User: The target is NADH dehydrogenase from Cyperoideae: MAWRGNLSKGIKELRFLFCQTSPASSQTRDFVIKNYADLKTKNPKLPILIRECSGVEPQIWARYDMGVERCVRLDGLTAEQINAKLEEMAKAG

The starting nanobody, numbered sequentially along its chain, is: QVQLVESGGGLVQAGGSLRLSCAASGFTFPIDYMAWYRQAPGKEREWVAAILVSSGYTKYADSVKGRFTISRDNAKNTVYLQMNSLKPEDTAVYYCYVISDDGYWGQGTQVTVSA

Computed backbone of the complex, before any changes:
């Protein structure tokens, strides 16, 4: 996953939002659990925030230059598809 | 200053048990996530187990399910890994990983399982 080392070139802040317990957030919880350390190790200066909120639908927010923010909704996606969406967000900056 | 103090590693015979501890202190932001990783000689570091602090949701690698249990003591801000039915394949340096405002690694503690 060579693109992971380039997250911080475009993205200034990354936020994962998901529900602590809901089935809709299960794939997002699994993705975060398994992948956070790699993402952070490859981008040590990039803030990558975890926000667990009761009832929230799973989503990723990226902040780019000039305060531009983008959201990708994750409900219904597998962890593999979530990884693909994150790659798309990294290339959008 | 953020500190992660790991303990509980050592030498044990196959079939034995060890309990690893990682005490977190000096964090000014809430801890969201605590995990254990391990690295055997010549291999990449691999995830072993994790706990999401707010929900208590736990997840385990397939190779350790049923043998290892991750837990947290909220009063002590400490994560544990209870390792039962140890196998020589479990021999590795075990690392604590903690996420709050950033991700923090412990120094690692050696676990050696002899046949």
């Amino acid at each position: 996953m060579a693109w992971r080392g380039n997250l911080s070139k475009g993205i200034k802040e990354l936020r994962f939002l998901f529900c602590q317990t809901s089935p809709a957030s299960s794939q997002t919880r699994d993705f975060v659990i398994k992948n956070y350390a790699d993402l952070k190790t490859k981008n040590p200066k990039l803030p990558i925030l975890i926000r667990e909120c009761s009832g929230v639908e799973p989503q990723i927010w990226a902040r780019y230059d000039m305060g531009v923010e983008r959201c990708v909704r994750l409900d219904g996606l597998t962890a593999e598809q979530i990884n693909a969406k994150l790659e798309e967000m990294a290339k959008a900056g | 200053q953020v500190q992660l103090v790991e303990s509980g590693g050592g030498l044990v015979q196959a079939g034995g048990s060890l309990r690893l501890s990682c005490a977190a202190s000096g964090f000014t932001f809430p801890i969201d996530y605590m995990a254990w990783y391990r690295q055997a000689p010549g291999k990449e570091r691999e995830w072993v187990a994790a706990i999401l602090v707010s929900s208590g949701y736990t997840k385990y690698a397939d190779s350790v399910k049923g043998r290892f249990t991750i837990s947290r003591d909220n009063a002590k801000n400490t994560v544990y890994l209870q390792m039962n039915s140890l196998k020589p394949e479990d021999t590795a340096v075990y690392y604590c990983y903690v996420i709050s405002d950033d991700g923090y690694w412990g120094q690692g503690t050696q676990v050696t399982v002899s046949a």

Model: Every structure and outcome here is a model's prediction of the interface, not a laboratory measurement.

User: The first candidate is Y57->G/Y97->L. In CDR2, Y57 lies against target R29 and I33 and hydrogen-bonds to D30; in CDR3, Y97 touches target Y36 and A37. What happens?

Model: The pair is predicted to destabilize the complex severely, and no reliable binding geometry emerges. Removing two aromatic rings probably strips too much contact surface, though their shares cannot be separated.

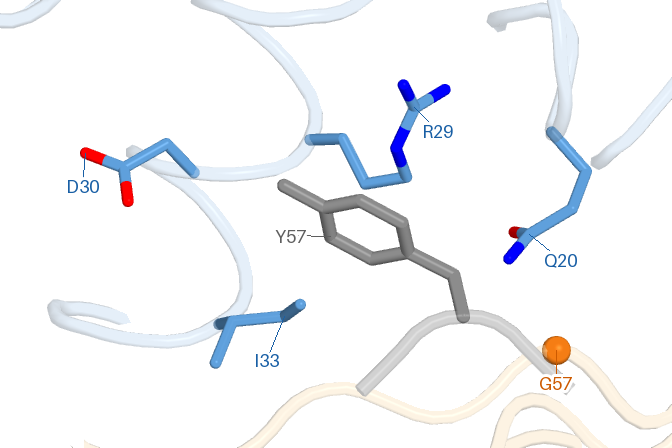
Y57->G near target R29, D30 and I33, with the old side chain gray, the new residue orange and the target blue. Only one of the repeated predictions is pictured each time, with dashes for its possible hydrogen bonds; some don't hold up in repeat predictions, and the text doesn't count them.

User: What about S55->T/I99->N/G103->N? S55 touches target Q20, I99 rests on target Y36 and I50, and G103 grazes target Y36 and K40.

Model: This is far inferior by the score, and the model cannot place the binder with confidence. One plausible cause is that asparagine at 99 puts a polar amide against a hydrophobic patch.

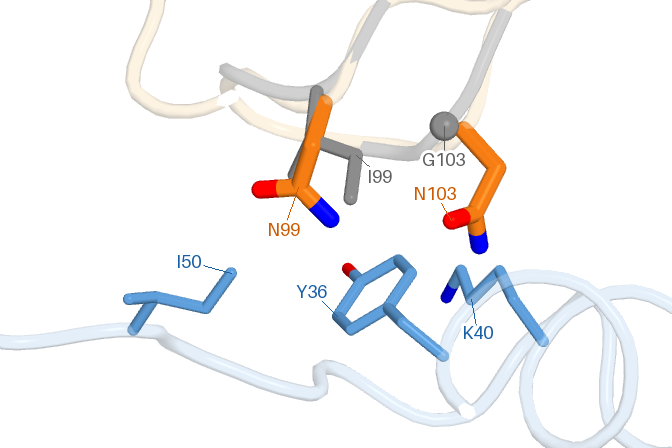
I99->N/G103->N laid onto the incumbent's pose, with target Y36, K40 and I50.

User: And L52->I/S54->R/Y57->N, all in CDR2? L52 contacts target R29, I33 and E52, S54 hydrogen-bonds to that E52, and Y57 meets target R29, D30 and I33.

Model: Predicted binding is essentially unchanged, so the starting design stays. I52 touches target I33 and I50, R54 only brushes target E52, and N57 hydrogen-bonds to the target's Q20 backbone. Binder D102 loses its salt bridge to target K40, while Y97 gains a hydrogen bond to target T41. Gains and losses seem to cancel.

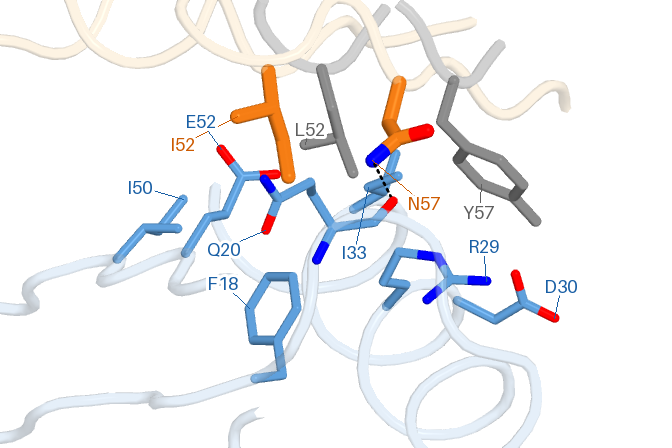
L52->I/Y57->N among target Q20, R29, D30, I33 and I50.

User: How does S54->D/S55->P/Y57->N fare? The old residues engage target E52, Q20 and the R29, D30 and I33 patch, respectively.

Model: It is expected to hurt. N57 again finds the target's Q20 backbone, but D54 merely skims target T21 and P55 makes no lasting contact. Aspartate may be repelled by target E52, and proline may constrain the loop.

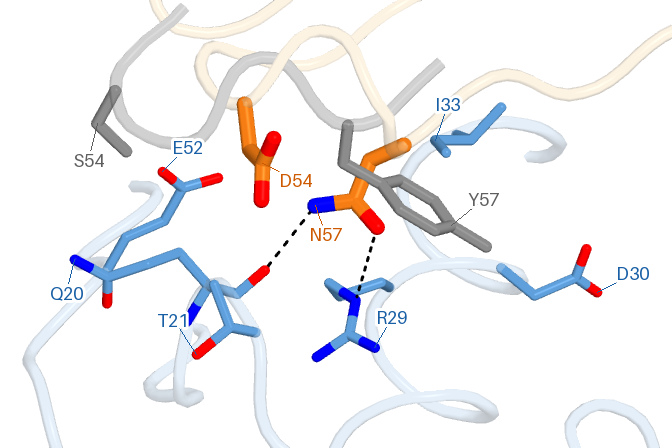
Y57->N/S54->D near target Q20, T21, D30 and E52.

User: Next is L52->I/Y57->D/I99->L. L52 and Y57 share target R29 and I33, Y57 also bonds to target D30, and I99 covers target Y36 and I50.

Model: The combination is computed to be strongly unfavorable, with no dependable pose. I52 was tolerated in another combination, so suspicion falls on an acid at 57 beside target D30, or on the altered branching at 99.

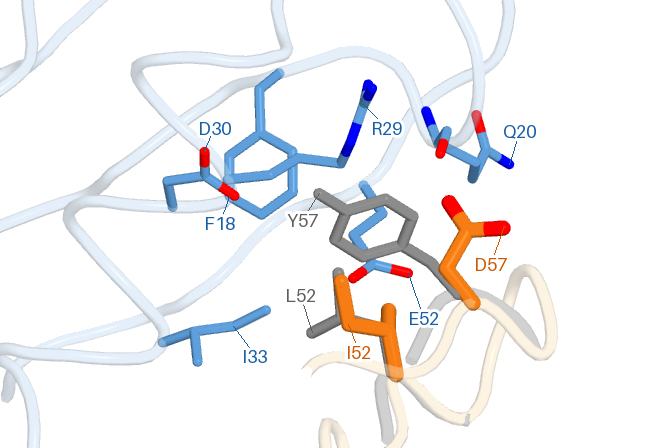
L52->I/Y57->D superimposed on the incumbent's pose, with target R29, D30, I33 and E52.

User: What does S55->T/Y97->L do, given that S55 touches target Q20 and Y97 spans target Y36 and A37?

Model: Predicted binding is reduced. T55 reaches target F18, Q20 and E52, and its backbone hydrogen-bonds to Q20, but L97 retains only target A37. The lost aromatic contact may outweigh what threonine adds.

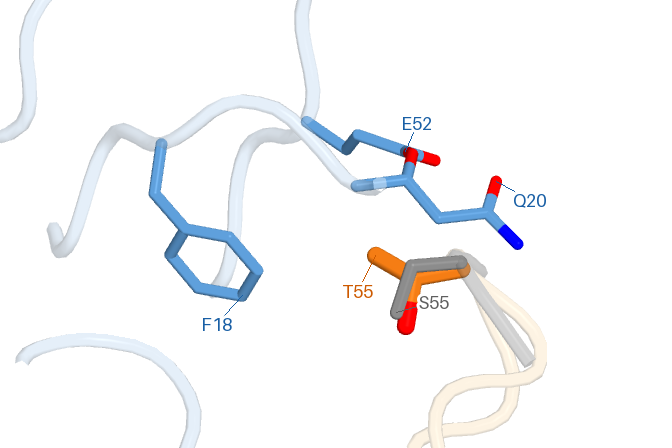
S55->T with target F18, Q20 and E52, the old binder laid onto the new pose.

User: Consider K59->Y/I99->V. In CDR2, K59 forms a salt bridge with target D30 and touches I33; I99 sits against target Y36 and I50.

Model: This candidate is far superior by the score and becomes the incumbent. Y59 hydrogen-bonds to target R29 and leans on I33, while V99 keeps target Y36. Binder D32 and Y33 now cover target I50, although D32 comes close to the like-charged target E52. The smaller valine may let CDR1 settle closer, but neither mutation is tested alone.

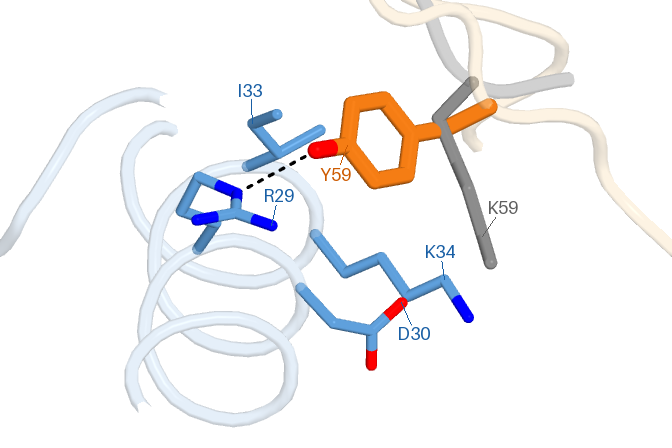
K59->Y beside target R29, D30, I33 and K34.

User: On that incumbent, what about D102->G alone? This CDR3 aspartate forms a salt bridge with target K40.

Model: It is expected to hurt badly, and the binder's placement becomes uncertain. As a single mutation, it shows that this position matters, probably through the charge pair, although glycine may also loosen the loop.

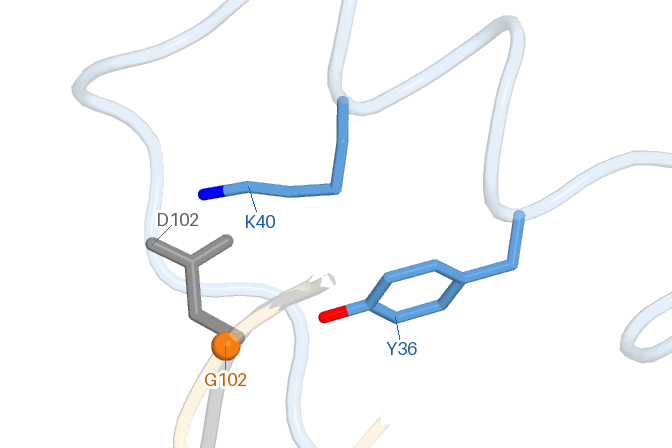
D102->G overlaid on the incumbent's pose, near target Y36 and K40.

User: Now L52->Y/Y59->K/G103->D. In the incumbent, L52 touches target Q20, Y59 engages target R29 and I33, and G103 just brushes target Y36.

Model: Predicted binding is improved, and this set is carried forward along with V99. Y52 spreads over target F18, R29 and I33 and hydrogen-bonds to the R29 backbone. K59 restores the salt bridge with target D30, and D103 lies against target K40. A ring that both packs and bonds, plus complementary charges, could explain the gain. Tyrosine at 59 is evidently dispensable in this setting.

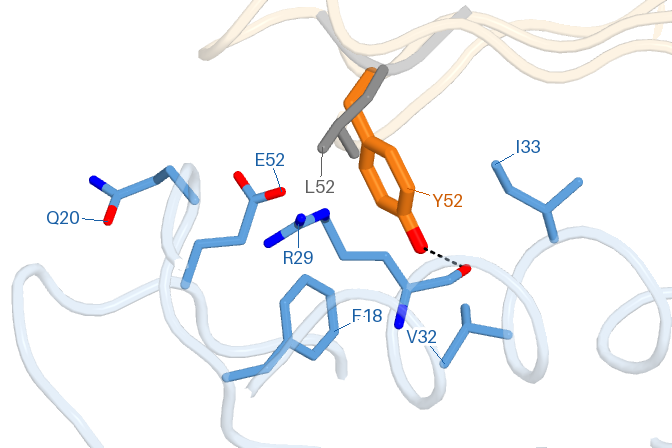
L52->Y among target F18, Q20, R29 and I33.

User: What follows from D32->S/Y52->Q/V99->F? D32, in CDR1, touches target I50 near E52; Y52 covers target F18, R29 and I33; V99 contacts target Y36.

Model: These mutations are predicted to destabilize the complex greatly. S32 loses steady contact, Q52 turns to hydrogen-bond with target Q20 and E52, and F99 presses on target V32, I33, Y36 and I50. The bridge from binder D102 to target K40 disappears. The bulky phenylalanine may push the binder out of position just as the ring at 52 is lost.

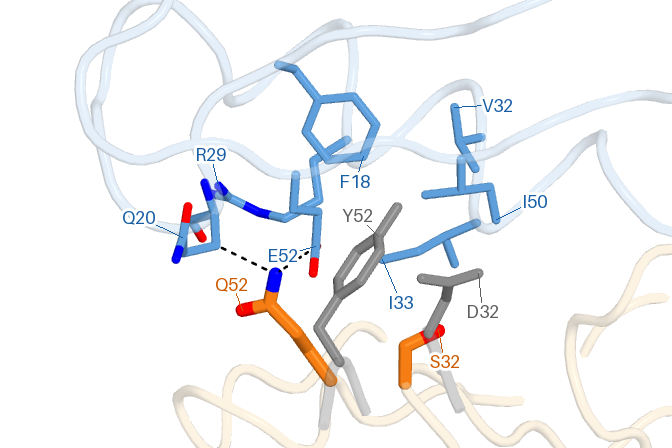
Y52->Q/D32->S near target F18, Q20, R29, I50 and E52.

User: And D32->N/Y97->W/D103->Q? At present they touch target I50, A37 and K40, respectively.

Model: The result is inferior by the score. Yet N32 hydrogen-bonds to target E52 and the I50 backbone, W97 covers target Y36 and A37, and Q103 touches target Y36 and K40 and bonds to T41. These richer contacts do not explain the decline, though losing a negative charge near target K40 might contribute.

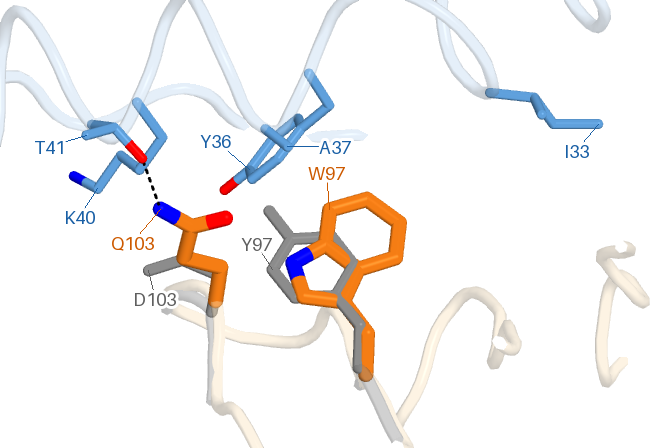
D103->Q/Y97->W with target Y36, A37, K40 and T41.

User: Suppose two starting residues return, with Y52->L/V99->I. Y52 has its packing and its backbone bond to target R29, and V99 rests on target Y36.

Model: The reversion is computed to be unfavorable. L52 still packs widely but cannot make that hydrogen bond, and I99 reaches target Y36, L49 and I50. Meanwhile binder W47 and A50 lose target I33, and W47 also loses target K34. Y52 and V99 together appear to seat the binder better on that helix.

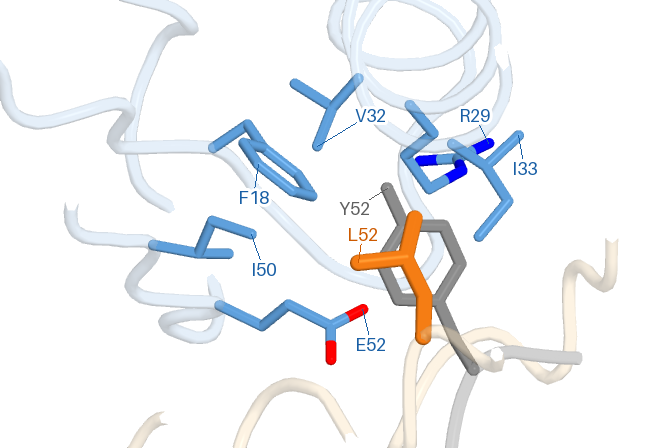
Y52->L beside target F18, R29, I33, I50 and E52.

User: How about S55->T/Y57->Q? S55 meets target Q20, while Y57 lies on target R29 and hydrogen-bonds to D30.

Model: Predicted binding is sharply reduced. T55 keeps target Q20, but Q57 touches only target I33, and binder K59 loses its salt bridge. Both links to target D30 are thus gone, suggesting that Y57 helps support its neighbor in this pose.

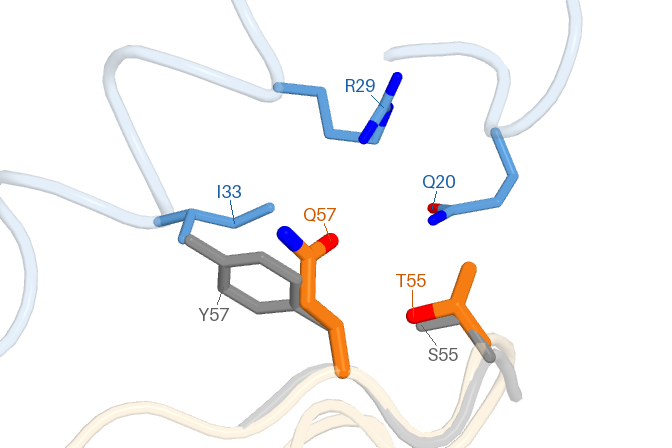
Y57->Q/S55->T with target Q20, R29 and I33, the old binder overlaid on the new pose.

User: What of Y52->H/D102->E? Y52 sits on target F18, R29 and I33, and D102 pairs with target K40.

Model: Though both look conservative, together they are computed to be highly unfavorable, and the model finds no convincing arrangement. Histidine may be too short and polar to replace tyrosine, or glutamate too long for the existing salt bridge.

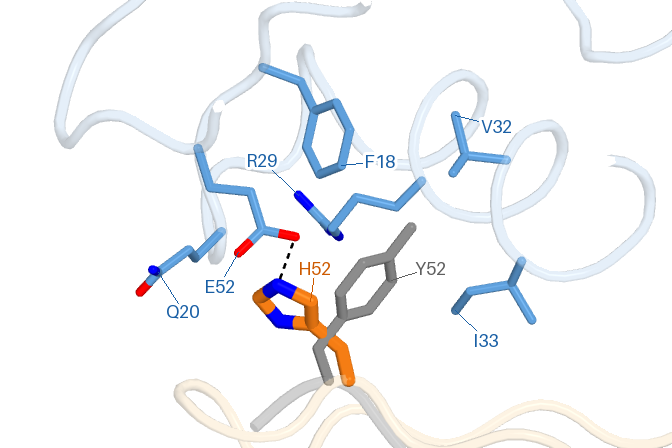
Y52->H near target F18, R29 and I33.

User: Then take Y52->H/Y97->I/D103->S. Y52 has those same contacts, Y97 touches target A37, and D103 touches target K40.

Model: This is far inferior by the score, again without a trustworthy pose. Histidine at 52 is a shared suspect, but the loss of the ring at 97 or the charge at 103 could also be responsible.

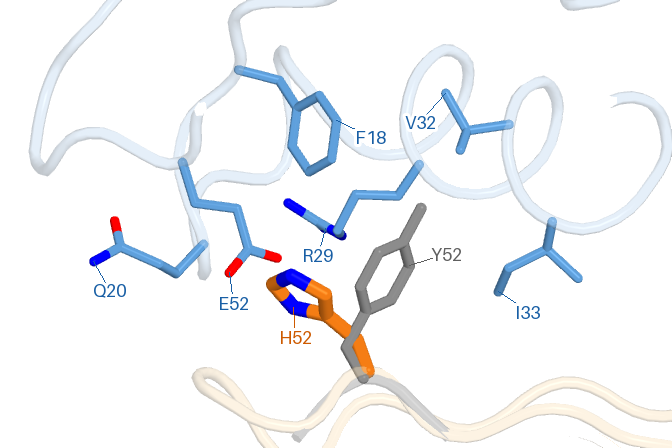
Y52->H placed on the incumbent's pose, with target F18, R29 and I33.

User: What does D103->E do by itself? The aspartate lies against target K40.

Model: It is predicted to destabilize the complex substantially. E103 forms a salt bridge with target K40 and touches P47, but the pose shifts and binder W47 loses target I33 and K34. The longer side chain seems to gain its charge pair at the expense of packing elsewhere.

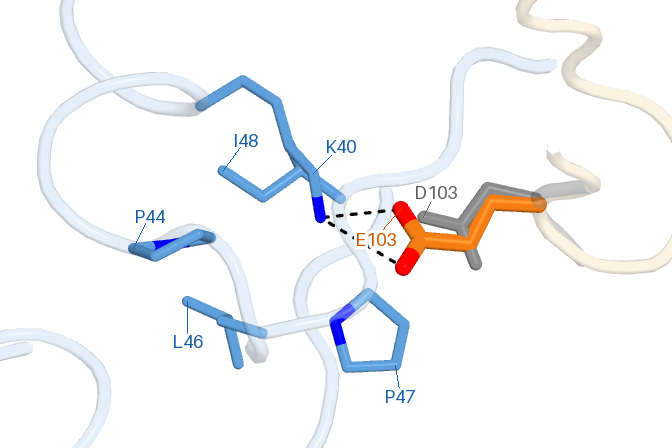
D103->E near target K40, P44 and P47, the old binder superimposed on the new pose.

User: And D32->I alone? D32 rests on target I50, close to the negative charge of target E52.

Model: This is expected to help, and it becomes the incumbent. I32 keeps the contact with target I50, while binder Y33 leaves that residue to pack against target V32 and hydrogen-bond to its backbone. Isoleucine likely suits the hydrophobic partner and removes the repulsion. Serine and asparagine also removed the charge, but they are polar and came with other mutations.

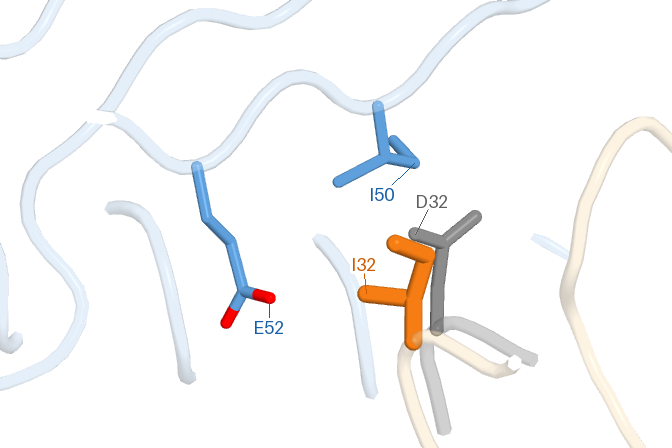
D32->I with target I50 and E52.

User: Which design is best overall, and what does this target want from a binder?

Model: The best carries D32->I/L52->Y/I99->V/G103->D. It is far superior to the start by the score, with a confidently modelled interface: QVQLVESGGGLVQAGGSLRLSCAASGFTFPIIYMAWYRQAPGKEREWVAAIYVSSGYTKYADSVKGRFTISRDNAKNTVYLQMNSLKPEDTAVYYCYVVSDDDYWGQGTQVTVSA

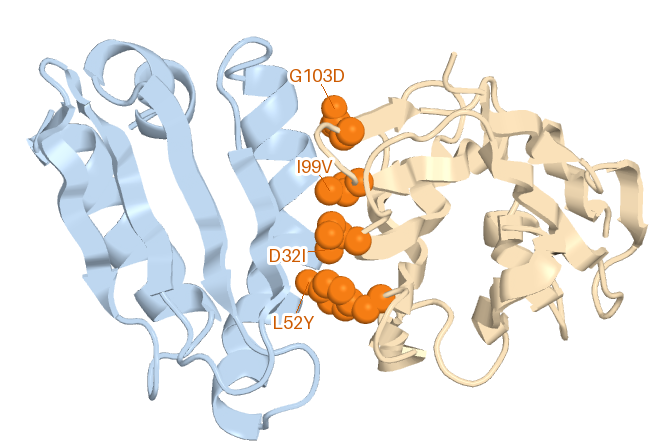
The final complex, target pale blue and binder pale orange, with side chains that differ from the start as orange spheres.

The predictions favor a hydrophobic center with matching charges around it. Binder Y33, W47 and A50 gather on target I33, and Y37 and Y97 on target A37, though of these only Y97 is varied. Position 32 favors a nonpolar side chain against target I50, and 99 a compact one against target Y36. Tyrosine at 52 supplies both packing on target F18, R29 and I33 and a backbone hydrogen bond.

Among the polar contacts, binder Y57 and K59 hold target D30, although other residues are tolerated there in some combinations. S54 and S55 meet target E52 and Q20. Near target K40, short acidic side chains are favored at 102 and 103.

The predictions argue against removing D102, lengthening D103 or placing acids beside target D30 or E52. Replacements of Y52, Y97 or S55 and bulky or polar residues at 99 also fare poorly, though only ever in combinations. Above all, they favor preserving the overall fit over adding a local contact that displaces it.